Researcher: How does a nanobody grip a helical surface where small alanines and exposed backbone lie between acidic and basic side chains? That is the problem at this site on a bacterial HTH arsR-type domain-containing protein.

The target sequence is: MARAVKKAQADKPAKTPKPRAKAQSAQVPAAELDRLIHDRVRLGILSALAADANLSFSELKKVLKVTDGNLSVHARKLEDAGYVECRKRFEGRTPRTEYALTPKGRKALQQYVSHMEAIISHVKGG

The starting nanobody is: EVQLLESGGGEVQPGGSLRLSCAASGFLVSLHRMSWYRQAPGKQREWVSTIRIAGRIEYAESVKGRFTISRDNAKNTLYLQMSSLRAEDTAVYYCARYVQDLDDEDGKDYLVWGQGTLVTVKP

Folding the sequences together gives this model.
Amino acid sequence: MARAVKKAQADKPAKTPKPRAKAQSAQVPAAELDRLIHDRVRLGILSALAADANLSFSELKKVLKVTDGNLSVHARKLEDAGYVECRKRFEGRTPRTEYALTPKGRKALQQYVSHMEAIISHVKGG
Amino acid sequence: EVQLLESGGGEVQPGGSLRLSCAASGFLVSLHRMSWYRQAPGKQREWVSTIRIAGRIEYAESVKGRFTISRDNAKNTLYLQMSSLRAEDTAVYYCARYVQDLDDEDGKDYLVWGQGTLVTVKP
Repeated sequence: MARAVKKAQADKPAKTPKPRAKAQSAQVPAAELDRLIHDRVRLGILSALAADANLSFSELKKVLKVTDGNLSVHARKLEDAGYVECRKRFEGRTPRTEYALTPKGRKALQQYVSHMEAIISHVKGG
Repeated sequence: EVQLLESGGGEVQPGGSLRLSCAASGFLVSLHRMSWYRQAPGKQREWVSTIRIAGRIEYAESVKGRFTISRDNAKNTLYLQMSSLRAEDTAVYYCARYVQDLDDEDGKDYLVWGQGTLVTVKP
């Protein structure tokens, strides 16, 4: 089964994602945005993995339309920070290396999105 | 808001063909893992096929060579072309979008479902 990730989850009705951000918390300034995530390529990597769970290097390159060298540098930075991990998988007998979000990376991305929502709300209100 | 609307189901003779459509709104099908599932009467919902955001395609063994998943990004629509249909393919077919719930404390993933479209293959 190609979709091991979806398993033990409760199915939700054909309904919306949860409300974004628990906006009741004190908002942090824009300078507090996670600098590792606040980058076109690294945000792209994290966003793609949030949307599809597991992607190979070549799949990420195809989705983001970046060079091998550029992707390699940014993926390494996320890996070194513990935000993504490489996993070895098998499709039958064929080995396949995939990137995935770690729990730390999921939390960091969540916090980044919450900070961006606060900034966007401020700009639209100000 | 996110919506998934399946269509194209109906009655067909064994060996026949149908094309199912899943029109999406509120998000882009090209930016999400998208799948078809089906549920026969009295059975649990089972996975049929998936198309990944980078275009990689996967099929359940029971449908390989007979079903083809595709998407039309301009129409924001997911398709399932079914051929060589058999009685055991009779089921309600569901379009599904994969979601990682970043707000969930446990980090659970889930699927957002459409309402389904019935496919009946006559004996």

Modeller: All the structures and binding outcomes here are computed, and none is measured. Numbering is sequential along each chain, with no antibody scheme.

At the start, binder R33 in CDR1 and R52 in CDR2 form salt bridges with target D52, while binder I53 rests against target A48, D52, L55 and V63. In CDR3, Y98 covers target A51, D52 and A53, and Q100 and D109 engage target R106.

Researcher: What does Y98L do in CDR3?

Modeller: Computed binding goes down. Leucine makes no steady contact where the tyrosine covers target A51 to A53. The pose shifts, and binder R33 and Q100 lose hydrogen bonds to the backbone of target A51 and L49, respectively. In this setting, the ring probably helps seat its neighbours. The starting design stays as the baseline, the best so far.

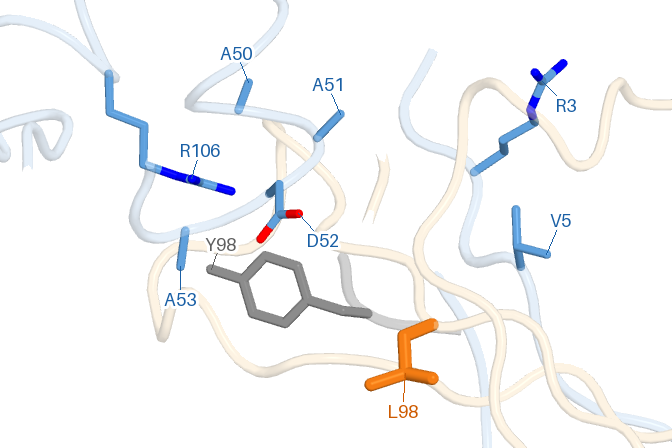
Y98L near target A51, D52 and A53, with the old side chain gray, the new one orange and target residues blue. Throughout, dashed lines are the polar contacts of just the one model drawn; some don't hold up in repeat predictions, and the text doesn't count them.

Researcher: What about S35T in CDR1, I53P in CDR2 and D109T in CDR3?

Modeller: Predicted binding is sharply reduced, and no reliable pose emerges. In the baseline, binder S35 has no steady contact, D109 pairs with target R106, and I53 adds a backbone hydrogen bond to target D52 to its packing. Proline lacks an amide hydrogen and constrains the loop, so it is a plausible cause, though the swaps are not separated.

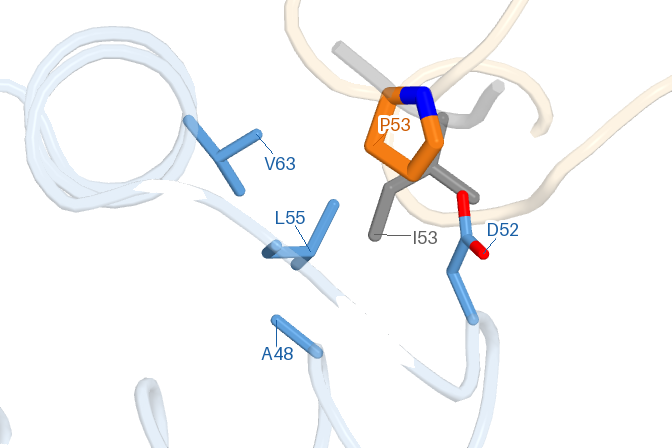
I53P beside target A48, D52, L55 and V63.

Researcher: And R52H in CDR2 with D106G in CDR3?

Modeller: Computed binding goes up, and both swaps enter the baseline. Histidine still lies against target D52, with a hydrogen bond to it replacing arginine's salt bridge and bonds to the target backbone. Binder position 106 has no steady contact before or after. As the pose moves, binder R56 gains contacts with target N54 and E59, and binder E105 pairs with target K107, though binder R33 loses a hydrogen bond. A more compact side chain or a more flexible loop could be responsible.

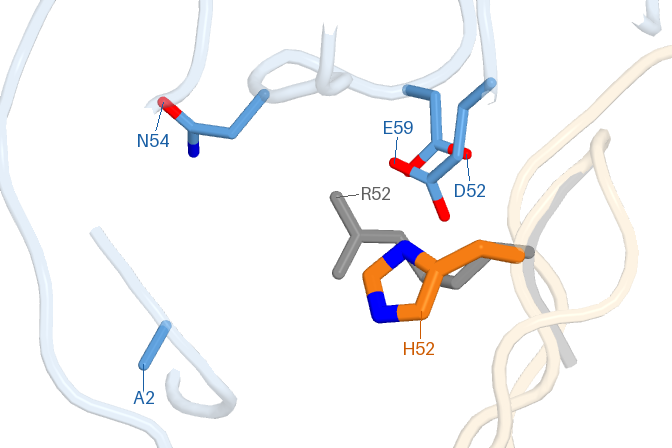
R52H with target D52, N54 and E59.

Researcher: How do D103S and D109Y fare, both in CDR3?

Modeller: Predicted binding is essentially unchanged, so neither is kept. The aspartates' salt bridges to target K18 and R106 disappear. Serine only grazes target Q110, while tyrosine rests on target A53 and hydrogen-bonds to the backbone there and at A50. Binder R33, R56 and Y98 lose contacts in the shifted pose, so gains and losses may cancel.

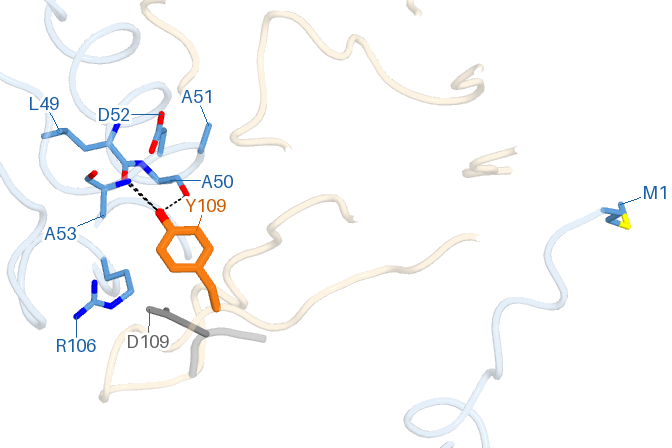
D109Y near target A50, A53 and R106.

Researcher: What happens with S30G in CDR1?

Modeller: Computed binding holds about level, and the baseline stands. The pose moves, but neither serine nor glycine touches the target steadily, which may explain the indifference.

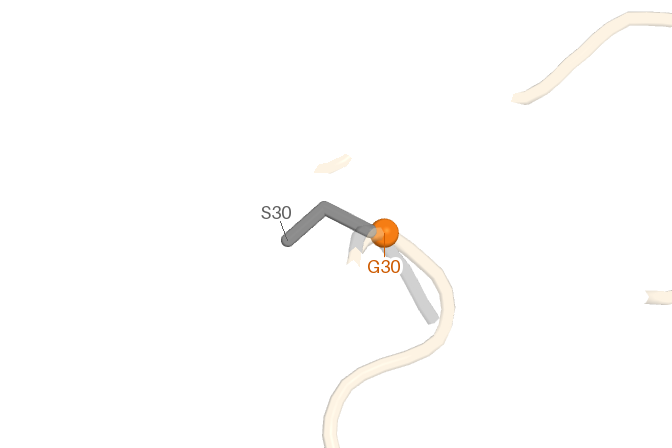
S30G, with no target residue near enough to be drawn.

Researcher: What about I53H in CDR2 plus Y98W in CDR3?

Modeller: Computed binding goes down steeply, and the variant cannot be placed with confidence. Histidine puts a polar ring where isoleucine meets the nonpolar target residues A48, L55 and V63, and tryptophan adds bulk over target A51 to A53. Either could spoil the fit.

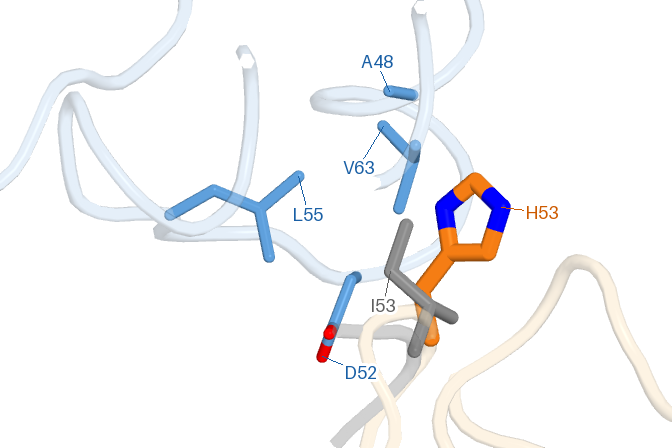
I53H among target A48, D52, L55 and V63.

Researcher: Suppose H52K in CDR2 comes with D101S and Y110K in CDR3?

Modeller: Predicted binding is greatly reduced. Binder K52 makes a salt bridge with target D52, but S101 gives up the one with target K15, and binder K110 loses the tyrosine's light touch on that same lysine. The pose shifts, costing binder R56 and Q100 their hydrogen bonds to the target backbone. Making CDR3 more positive near a lysine-rich stretch of the target may be part of the trouble.

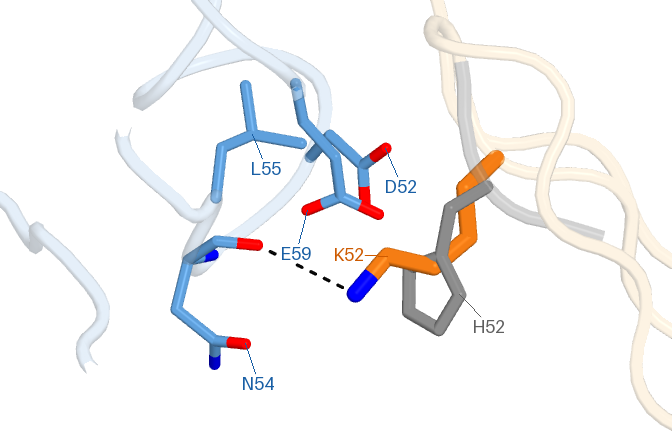
H52K alongside target D52, N54, L55 and E59.

Researcher: And Y98W, Q100R and L102A together in CDR3?

Modeller: Computed binding goes far down, leaving no dependable pose. In the baseline, Q100 hydrogen-bonds to target R106 and the L49 backbone, while binder L102 lies against target R106, L109 and Q110. Arginine would bring like charges together and alanine would remove packing surface, but both explanations are inferences.

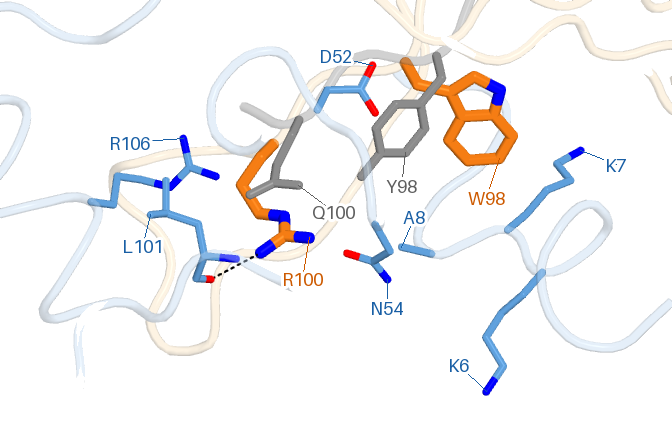
Q100R and Y98W with target D52, N54, L101 and R106.

Researcher: What comes of Y59F in CDR2 with Y98W and G107A in CDR3?

Modeller: Predicted binding is reduced. Tryptophan covers the same target residues as tyrosine, and binder position 59 has no steady contact either way. Binder G107 has a backbone hydrogen bond to target R106, which alanine merely brushes. The shifted pose also loses the salt bridges of binder E105 and D109, and Q100's bond to target L49. Glycine may permit a loop shape that alanine resists, although tryptophan could contribute too.

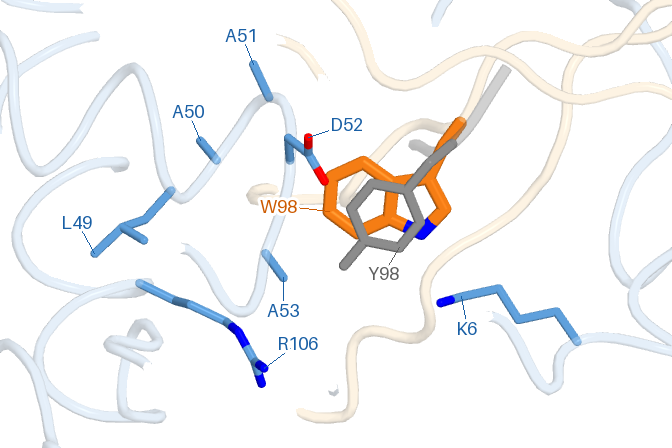
Y98W near target A51, D52, A53 and R106.

Researcher: How about Y98L, K108E and D109Y, all in CDR3?

Modeller: Predicted binding is improved, and this variant becomes the baseline. Leucine keeps only the contact with target D52. Binder Y109 gives up the salt bridge to target R106, but lies over target A50 and A53 and hydrogen-bonds to the L49 backbone, a bond that binder Q100 loses as the pose shifts. Binder position 108 moves from grazing target R106 to resting against target K7.

Y98L alone lowers computed binding, and D109Y with D103S leaves it level, so context seems to matter. Perhaps the new tyrosine replaces packing that the old one supplied, but no swap can take the credit alone.

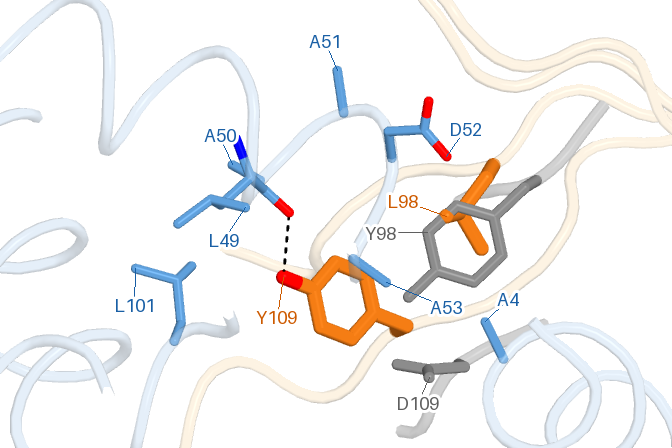
D109Y and Y98L beside the target stretch from L49 to A53.

Researcher: What do D103A and L111Y do in CDR3?

Modeller: Computed binding stays about the same, and neither is carried forward. Binder position 103 only skims the target with either side chain. Position 111 trades packing against target A8 for a faint touch on K12. Binder W113 also leaves target A8, while binder Y110 gains target P13. These contacts appear to be exchangeable.

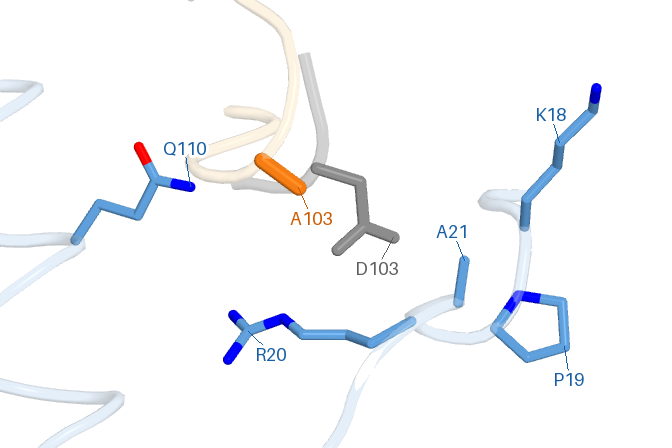
D103A near target K18, R20 and Q110.

Researcher: And Y109R by itself in CDR3?

Modeller: Computed binding goes down by a large margin. Arginine still touches target A53, but loses the packing on A50 and the hydrogen bond to the L49 backbone. The pose shifts, and binder R33 loses its bond to the backbone of target D52. This isolated swap suggests that a flat ring with a hydroxyl suits the patch much better than a flexible positive chain near target R106.

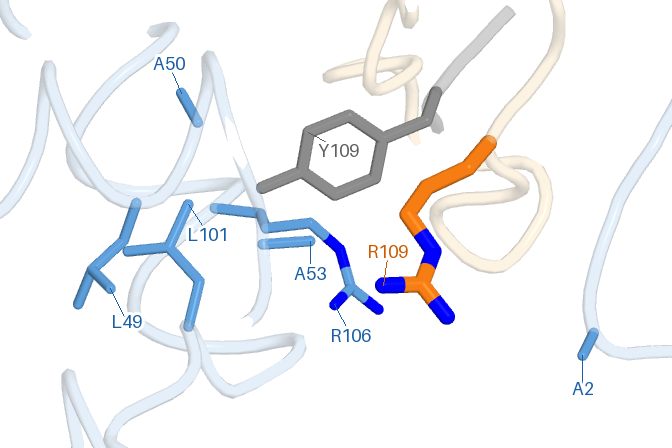
Y109R with target L49, A50, A53 and R106.

Researcher: What about R33Y in CDR1 with D101W and Y109W in CDR3?

Modeller: Predicted binding is severely reduced, with no trustworthy pose. The swaps remove the charges that pair binder R33 with target D52 and binder D101 with target K12, along with the tyrosine that bonds to target L49. Bulky aromatics probably cannot reproduce those interactions, but their separate effects are unknown.

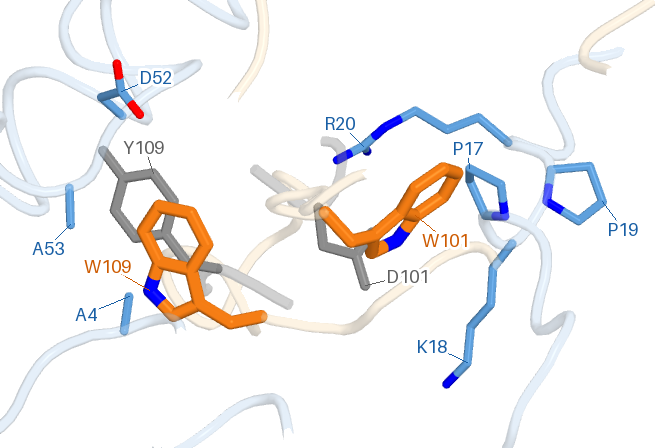
Y109W and D101W with target K18, R20, D52 and A53.

Researcher: How does Q100M fare in CDR3?

Modeller: Computed binding goes up, and methionine joins the baseline. By this stage glutamine touches target A50 and R106 without its earlier hydrogen bonds. Methionine keeps that packing and reaches target L109, while binder Y109 gains contact with target R106. Binder L111 and W113 lose target A8. A nonpolar chain probably suits this spot better than an amide with no target partner.

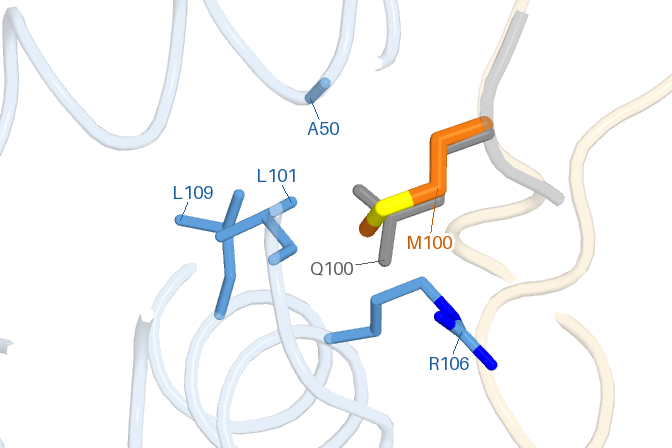
Q100M among target A50, L101, R106 and L109.

Researcher: And L102I in the same loop?

Modeller: Predicted binding is about unchanged, so leucine stays. Both isomers rest on target V113 and make a backbone hydrogen bond to target Q110. Isoleucine adds packing on Q110, while binder Y110 loses target K15, apparently an even trade.

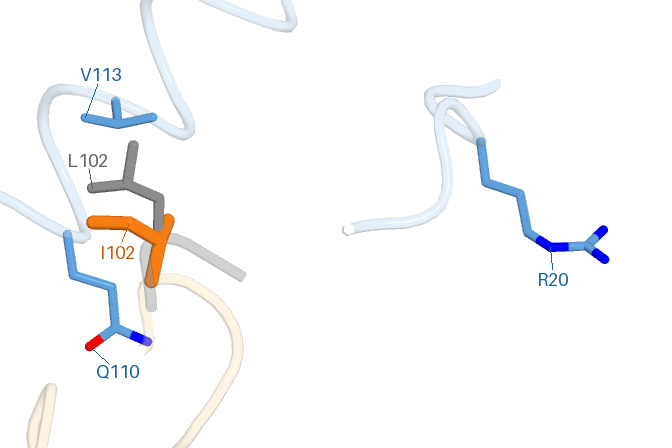
L102I beside target R20, Q110 and V113.

Researcher: Which design is best overall?

Modeller: The one carrying R52H, Y98L, Q100M, D106G, K108E and D109Y. Its predicted binding is greatly improved over the start, and its interface is modelled with confidence.

Its sequence is: EVQLLESGGGEVQPGGSLRLSCAASGFLVSLHRMSWYRQAPGKQREWVSTIHIAGRIEYAESVKGRFTISRDNAKNTLYLQMSSLRAEDTAVYYCARLVMDLDDEGGEYYLVWGQGTLVTVKP

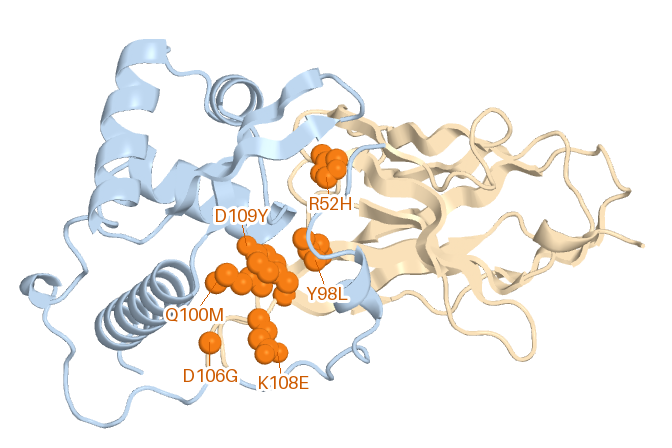
The whole final complex, with the target pale blue, the binder pale orange and side chains that differ from the start as orange spheres.

Researcher: So what does this target want from a binder?

Modeller: The predictions favor surrounding target D52 with polar partners, here binder R33 and H52, and setting nonpolar binder I53 against target A48, L55 and V63. That rests on contacts and combined swaps. The clearest evidence is in CDR3: tyrosine at 109 to cover target A50 and A53 and bond to the L49 backbone, and methionine at binder 100 to reach target L109. Binder 102 accepts leucine or isoleucine, and glycine at binder 107 offers its backbone to target R106. Leucine at binder 98 is favored only in the company of E108 and Y109.

The predictions argue against arginine at binder 109 and, less directly, against proline or histidine at 53, tryptophan at 98, replacing R33, and adding positive charge to CDR3. They favor close packing and hydrogen bonds to the target's exposed backbone, even at the cost of a salt bridge.